Client: The target is a Calx-beta domain protein from Methylobrevis pamukkalensis, possibly just one domain of it: MGTWYCLHASGTAVNLTDTTDETVMRSVTVPGGAPGIHGCVLVWALWSYTNSATAKTIRVRSGGLTGDIIVEIAPTTTATIITTRVIGMAGSLTSQVSFQASDADGIGTGSSGVTTGGQDYGADVVIAFTGQPGSTSANINLLRSEVWILHAA

How does this 70-residue minibinder sit on it? MKNVKKVSQADKNSLIYESDDGKKLFFKYKKGDKYNVTVVSIDDETGETSQDSAKGLTYDEAVKYMEEQV

Predicted starting complex, target first:
């Protein structure tokens, strides 16, 4: 049976406030070659944030702060969300597919088509969990993050 | 290899090893004629993961790097 390897798991909360800039709340480096050409990177996070009309944008990026957007959700009058995505290698370490970035659940059907990525997972790739508060008084908390590797070819 | 065993192989270039005590994972990747090795460890004090890497190693250097981490 294939095995999932836990690359990162943390329940240590990170709070972000006093900014409207997109800010890295956690970085996890995927070692080059780790997924294999048919493997994947599973990203999972639990967030909380100010329940208000102000948007609180949360993202997961493949490739650091300027990398491919894998998750991009801007909740307003809710207080918590789980974000999850499988970043699948599409038969190559330079080609990725995942579910559309704007879907909060990361499952079901979507209107925007798949998210594609072109990061080179033959080199190290940073997974960035980021927040961008819509006002300096809004809070975004990353309460838990997990990154798992399915090693496959 | 002393105290390290192969636990997964995706292809000839991408291998995962684990320390015998289960506390370290090694991601070894062959790129051209050289190897890159990353060790992922659990910090016993904080419970958080940490990484260290050695890049551009020969095969023998990659084996030595992994053995030195355990």
């Amino acid at each position: 049976m294939g095995t999932w390897y836990c690359l990162h798991a943390s329940g240590t909360a990170v709070n972000l406030t006093d900014t409207t800039d997109e800010t890295v709340m956690r970085s996890v480096t995927v070692p080059g070659g780790a997924p294999g050409i048919h493997g994947c990177v599973l990203v999972w996070a639990l967030w909380s944030y100010t329940n208000s009309a102000t948007a609180k944008t949360i993202r997961v990026r493949s490739g650091g702060l300027t990398g491919d957007i894998i998750v991009e959700i801007a909740p307003t009058t809710t207080a918590t969300i789980i974000t999850t995505r499988v970043i699948g290698m599409a038969g190559s370490l330079t080609s990725q597919v995942s579910f559309q970035a704007s879907d909060a659940d990361g499952i079901g059907t979507g209107s925007s088509g798949v998210t594609t990525g072109g990061q080179d997972y033959g080199a190290d790739v940073v997974i960035a969990f980021t927040g961008q508060p819509g006002s300096t008084s809004a809070n975004i908390n990353l309460l838990r993050s997990e990154v798992w590797i399915l090693h496959a070819a | 290899m002393k105290n390290v065993k192969k636990v997964s192989q995706a292809d000839k270039n991408s291998l995962i090893y684990e320390s015998d005590d289960g506390k370290k994972l090694f991601f070894k990747y062959k790129k051209g004629d050289k190897y890159n090795v990353t060790v992922v460890s659990i910090d016993d004090e904080t419970g958080e993961t940490s990484q260290d890497s050695a890049k551009g190693l020969t095969y023998d250097e990659a084996v030595k790097y992994m053995e030195e981490q355990v």

Consultant: Its strands cover the target's Tyr5, Leu7 and His151 and the loop from Pro31 to Ala34, with hydrogen bonds and a salt bridge around them. Every structure and binding effect here is a computed prediction, not a measurement.

Client: Binder Ser14 hydrogen-bonds to target His151 and the Gly33 backbone. Can Ser14Thr out-bind the starting design?

Consultant: No, it is predicted to fall short. Threonine keeps the Gly33 bond but only rests against His151, and binder Ser8 loses that histidine too. The branch near the backbone may disturb the local geometry.

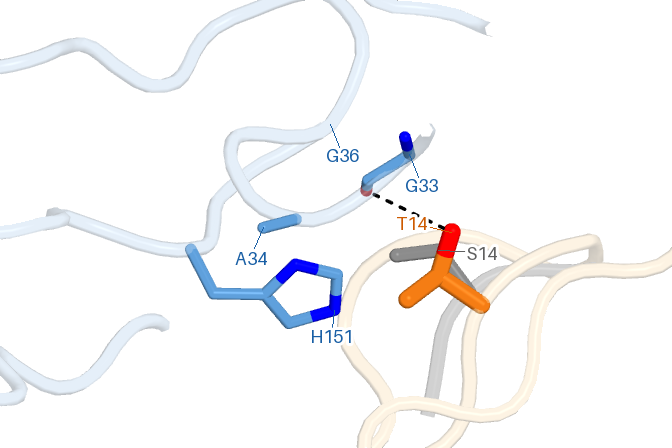
Ser14Thr by target Gly33 and His151, with the old side chain gray, the new one orange and target residues blue. Only one of the repeated predictions is pictured each time, with dashes for its possible hydrogen bonds; the text follows the consensus of the predictions, so the two can differ.

Client: Binder Val40 touches target Leu7, and Gln51 hydrogen-bonds to the target's Thr29 backbone. Is Val40Met with Gln51Glu an improvement?

Consultant: No, it's a predicted step backward, so the start remains our parent sequence, the best so far. Methionine additionally reaches target Pro31, but glutamate loses the hydrogen bond, perhaps because it lacks an amide donor. Either mutation could be responsible.

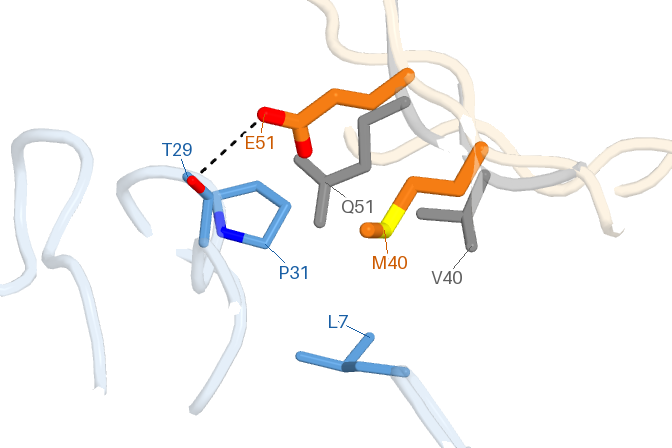
Val40Met and Gln51Glu near target Leu7, Thr29 and Pro31.

Client: Binder Leu15 only grazes target His151. Should Leu15Tyr go into affinity maturation?

Consultant: It's optional; predicted binding seems unaffected, and the parent stays. Tyrosine is just as peripheral.

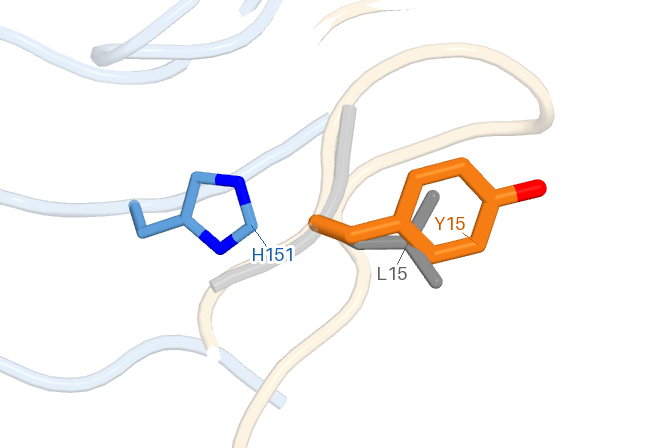
Leu15Tyr near target His151.

Client: Binder Ile16 lies against target Tyr5 and His151. Can Ile16Arg beat the parent?

Consultant: No, it falls short in the prediction. Arginine adds hydrogen bonds to His151 and the target's Ala34 backbone, but binder Ser14 loses a bond to His151. A long, charged side chain probably suits these rings less than a compact hydrophobic one.

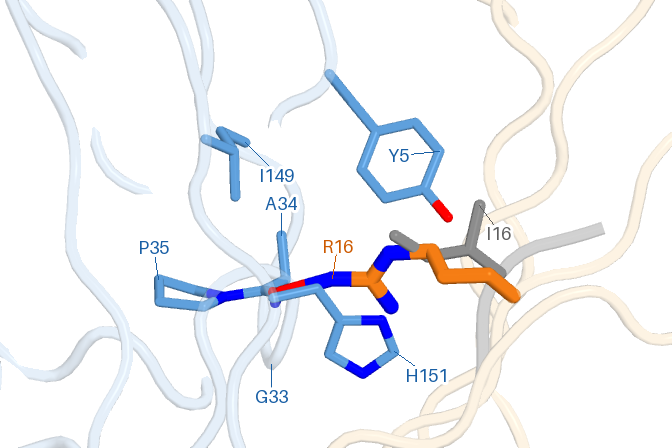
Ile16Arg among target Tyr5, Ala34 and His151.

Client: Binder Tyr29 covers target Gly32, Gly33, Leu93 and Gly122, while Thr38 touches target Pro31. Is Tyr29Ser with Thr38Phe an improvement?

Consultant: No, it's a large predicted step backward, with no reliable binding mode. Glycines leave backbone exposed for a flat ring to cover, which serine cannot do. Phe38 might also crowd the proline.

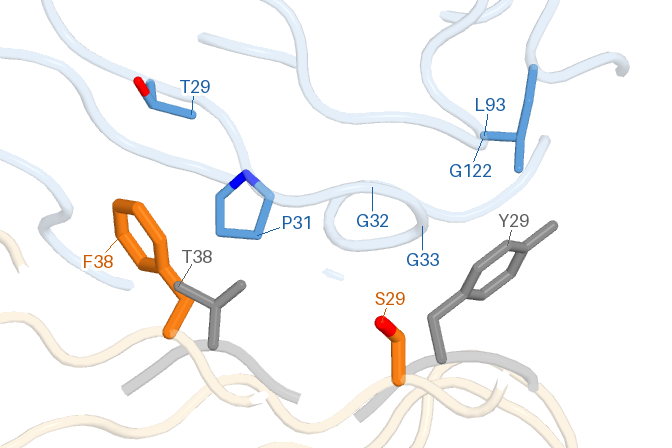
Tyr29Ser and Thr38Phe near target Pro31, Gly32, Gly33 and Leu93.

Client: Binder Phe27 contacts target Leu7, Pro31 and Ala34. Should Phe27Asp go forward?

Consultant: No; it seems to undermine predicted binding severely, leaving the placement uncertain. Burying a charge in that nonpolar patch is probably costly.

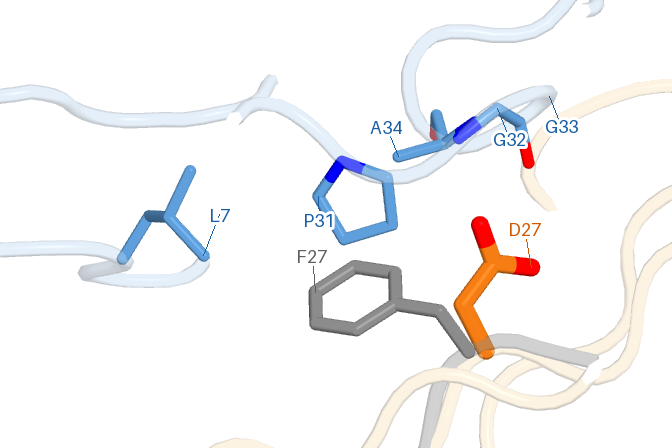
Phe27Asp laid onto the parent's pose, by target Leu7, Pro31 and Ala34.

Client: Binder Asp11 skims target Ala153, and Tyr29 covers the glycine patch. Can Asp11Asn with Tyr29Glu out-bind the parent?

Consultant: No, it is expected to fall short, and no dependable complex emerges. I suspect the lost ring, though the mutations aren't separated.

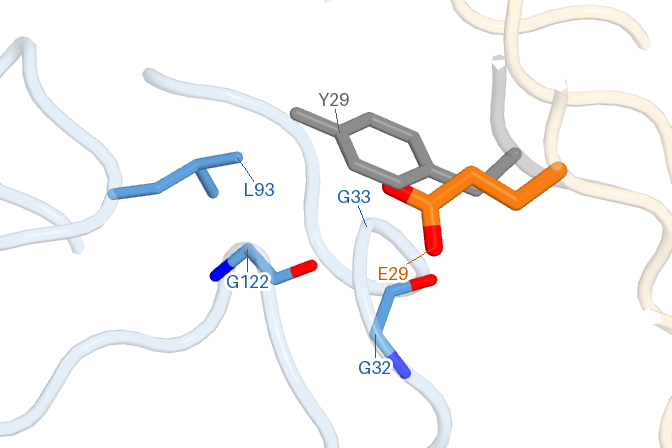
Tyr29Glu by target Gly32, Gly33, Leu93 and Gly122.

Client: Binder Thr49 hydrogen-bonds to the target's Leu7 backbone. Is Thr49Val an improvement alongside Ile16His and Tyr29Ile, at the Tyr5 and glycine contacts?

Consultant: No, predicted binding drops sharply, and the docking is unclear. Three contacts change at once, so none takes the blame alone.

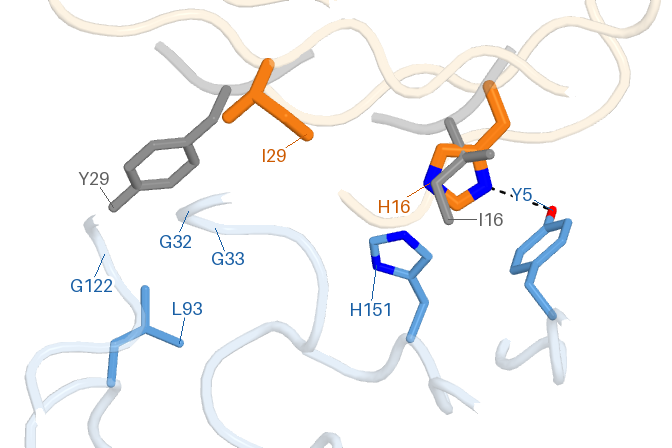
Ile16His and Tyr29Ile near target Tyr5, Gly32, Gly33 and His151.

Client: Should Gln51Val go forward, replacing the binder's hydrogen-bond partner for target Thr29?

Consultant: No; it seems to weaken modelled binding greatly, with no trustworthy pose. Valine's side chain is short and cannot hydrogen-bond, suggesting that this link matters.

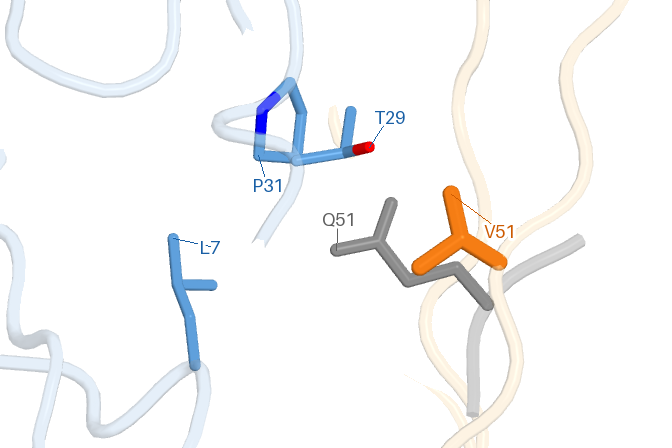
Gln51Val near target Leu7, Thr29 and Pro31.

Client: Binder Glu48 hydrogen-bonds to target Ser10 and Thr12, and Ile16 meets Tyr5 and His151. Can Ile16Leu with Glu48Lys out-bind the parent?

Consultant: No, it is predicted to fall short. Leucine keeps both ring contacts, but lysine finds no stable partner, and binder Ser8 and Ser14 lose some contacts. The missing acceptors for the target's hydroxyls are one plausible cause.

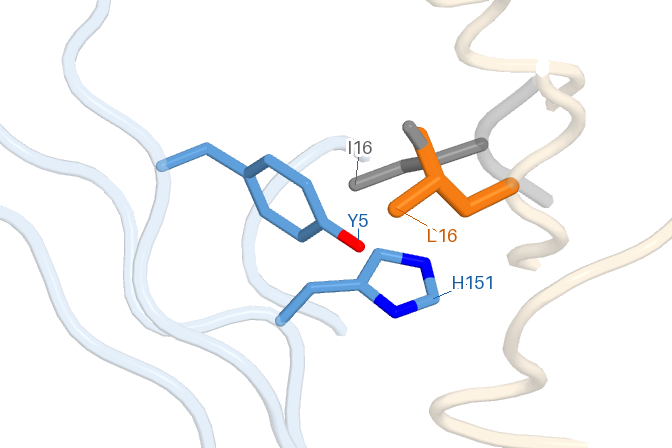
Ile16Leu against target Tyr5 and His151.

Client: Is Leu15Ile with Thr49Leu an improvement? They replace the binder's glancing His151 contact and its bond to the Leu7 backbone.

Consultant: Yes, a predicted improvement, and this mutant becomes the parent sequence. Leu49 nestles against target Cys6 and Leu7, while Ile15 stays peripheral. Binder Ser8 also gains a bond to the target's Met1 backbone. Hydrophobic packing may outweigh the lost hydrogen bond, though neither mutation is isolated.

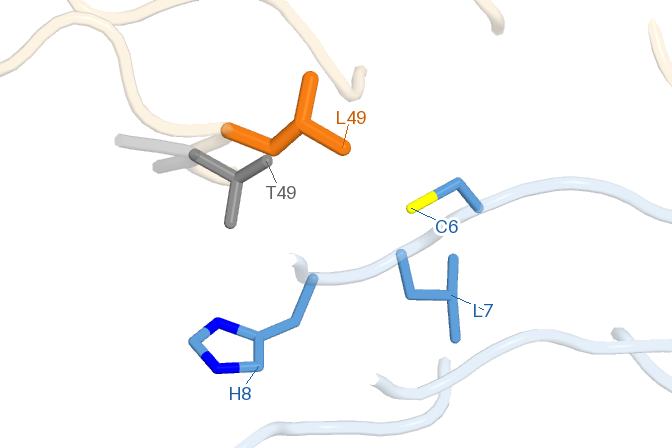
Thr49Leu by target Cys6, Leu7 and His8.

Client: Binder Tyr29 covers the glycines, Lys31 brushes target Asp120, and Lys55 forms a salt bridge with target Asp124. Should Tyr29Phe, Lys31Arg and Lys55Val go forward?

Consultant: No; together they seem to undermine predicted binding. Phenylalanine keeps the ring's contacts and arginine pairs with Asp120, but valine abandons Asp124. That lost salt bridge may be the cost.

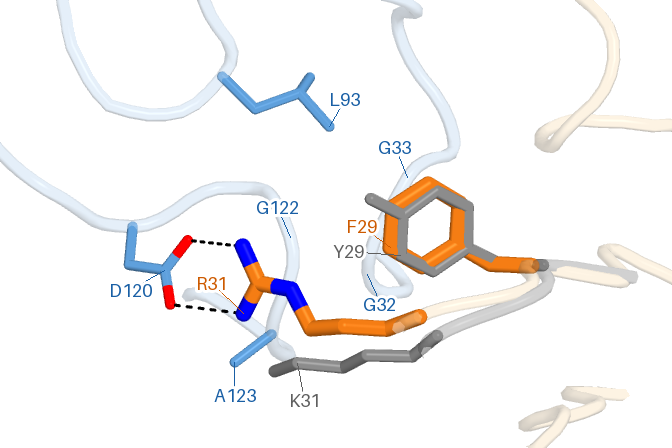
Tyr29Phe and Lys31Arg near target Gly32, Gly33, Asp120 and Gly122.

Client: Can Ser14Tyr, at the binder's link to Gly33 and His151, beat the parent?

Consultant: No, it falls far short in the prediction, without a credible pose. The ring is probably too bulky for that gap.

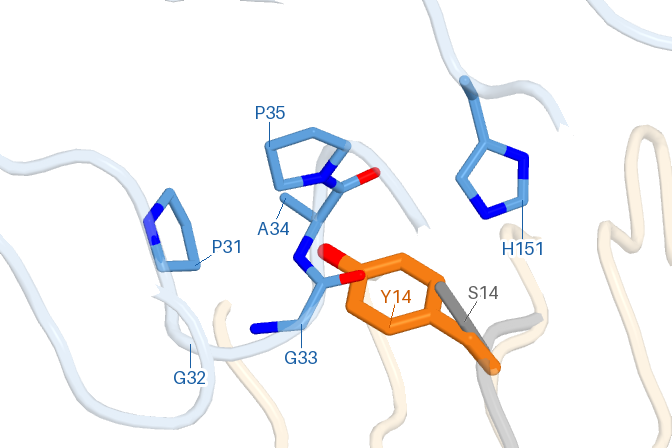
Ser14Tyr laid onto the parent's pose, near target Gly33, Ala34 and His151.

Client: Binder Gln51 still bonds to and touches target Thr29. Is Gln51Arg an improvement?

Consultant: No, it's a big predicted step backward, with no settled arrangement. Arginine can donate hydrogen bonds, so glutamine's length and neutrality probably matter too.

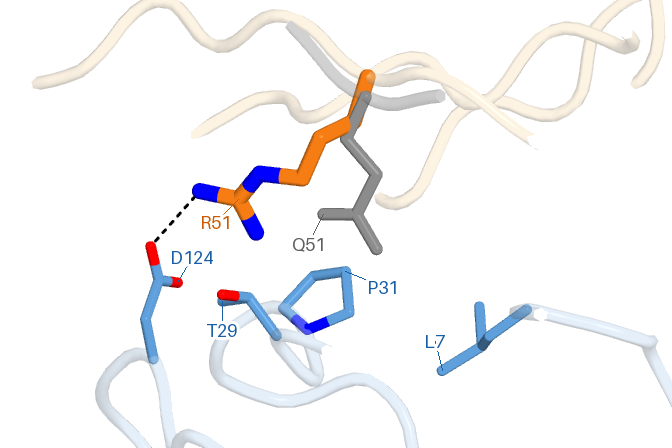
Gln51Arg near target Thr29, Pro31 and Asp124.

Client: Should Ser14Asn go forward, at the binder serine between Gly33 and His151?

Consultant: Yes; it seems to boost predicted binding and joins the parent sequence. Asparagine bonds to both partners and leans on His151, while binder Lys31 gains a salt bridge with target Asp120. The amide may bridge the gap without threonine's early branch or tyrosine's bulk.

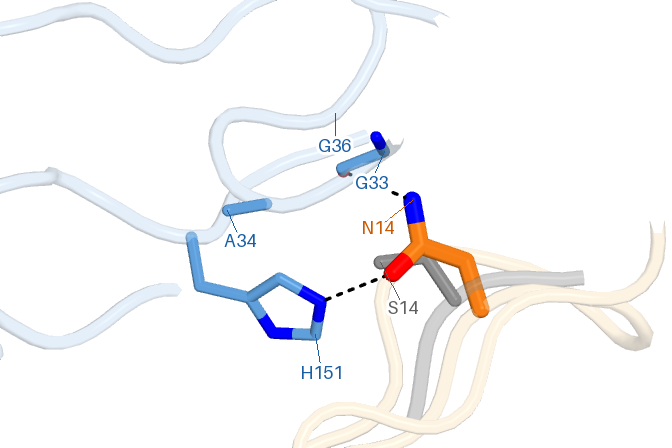
Ser14Asn by target Gly33 and His151.

Client: Binder Gln9 grazes target Met1 and His151, Lys28 has no lasting contact, and Phe27 touches target Leu7, Pro31, Ala34 and now Ile149. Can Gln9Glu, Phe27Val and Lys28Tyr out-bind the parent?

Consultant: Yes, they are predicted to, and all are kept. Valine retains only Pro31 and Ala34, Glu9 stays marginal, and Tyr28 makes no lasting contact. The contacts don't explain the gain, but position 27 apparently tolerates a smaller nonpolar residue.

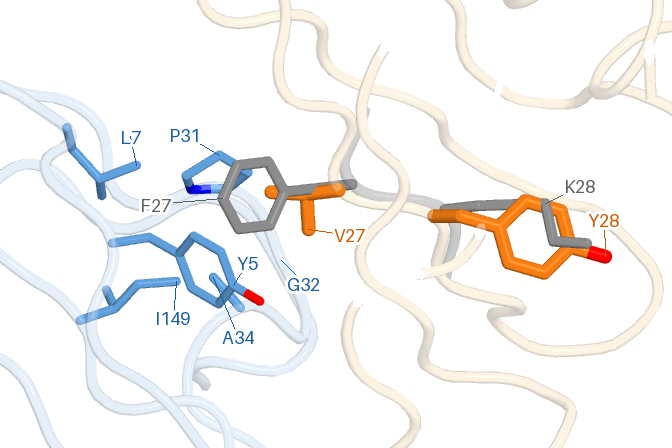
Phe27Val and Lys28Tyr near target Leu7, Pro31, Ala34 and Ile149.

Client: Binder Leu49 rests on target Cys6 and Leu7, and Lys55 pairs with Asp124. Is Leu49Tyr with Lys55Leu an improvement?

Consultant: No, it's a predicted step backward. Tyrosine extends to target His8 and Ala9, but the salt bridge disappears. Both mutants lacking Lys55 do worse, which points to that charge without proving it.

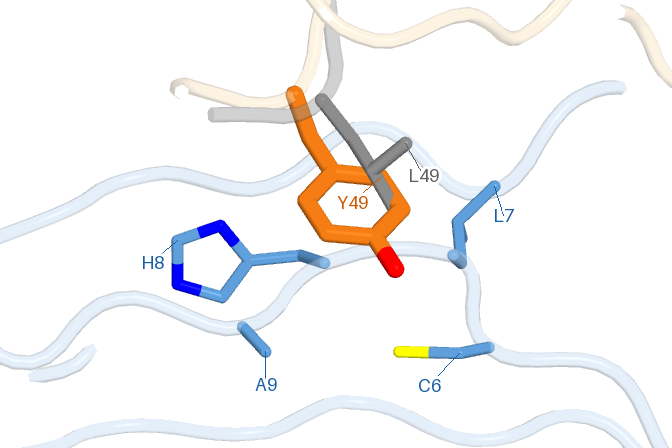
Leu49Tyr along target Cys6, Leu7, His8 and Ala9.

Client: Which design comes out best?

Consultant: The one carrying Gln9Glu, Ser14Asn, Leu15Ile, Phe27Val, Lys28Tyr and Thr49Leu, with a confidently modelled interface and far better predicted binding than the start: MKNVKKVSEADKNNIIYESDDGKKLFVYYKKGDKYNVTVVSIDDETGELSQDSAKGLTYDEAVKYMEEQV

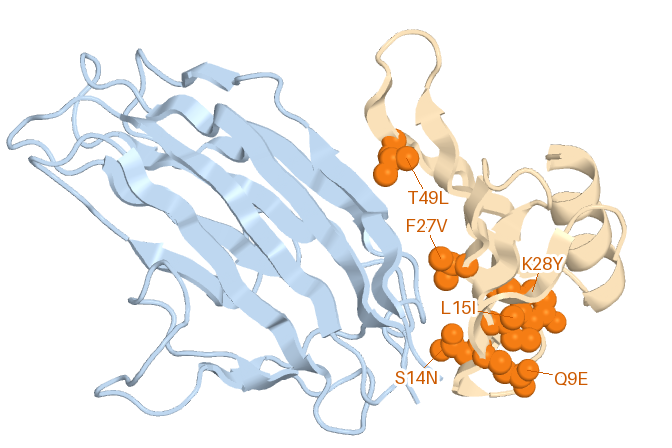
The final complex, with the target pale blue, the binder pale orange and side chains that differ from the start as orange spheres.

Client: What does this target want from a binder?

Consultant: The predictions favor nonpolar packing framed by well-fitted polar contacts. For packing, that means binder Ile16 on target Tyr5 and His151, a nonpolar residue at 27 against Pro31 and Ala34, Tyr29 over the glycines, and probably Leu49 on Cys6 and Leu7.

Among polar contacts, they favor binder Asn14 between target Gly33 and His151 and Gln51 at the Thr29 backbone. Less certainly, they favor Glu48 at target Ser10 and Thr12, and Lys31 and Lys55 opposite Asp120 and Asp124.

They argue against threonine or tyrosine at binder position 14, arginine at 16, aspartate at 27 and replacing Gln51. Losing the ring at 29 or the charge at 55 also looks risky, though those changes only appear in combinations.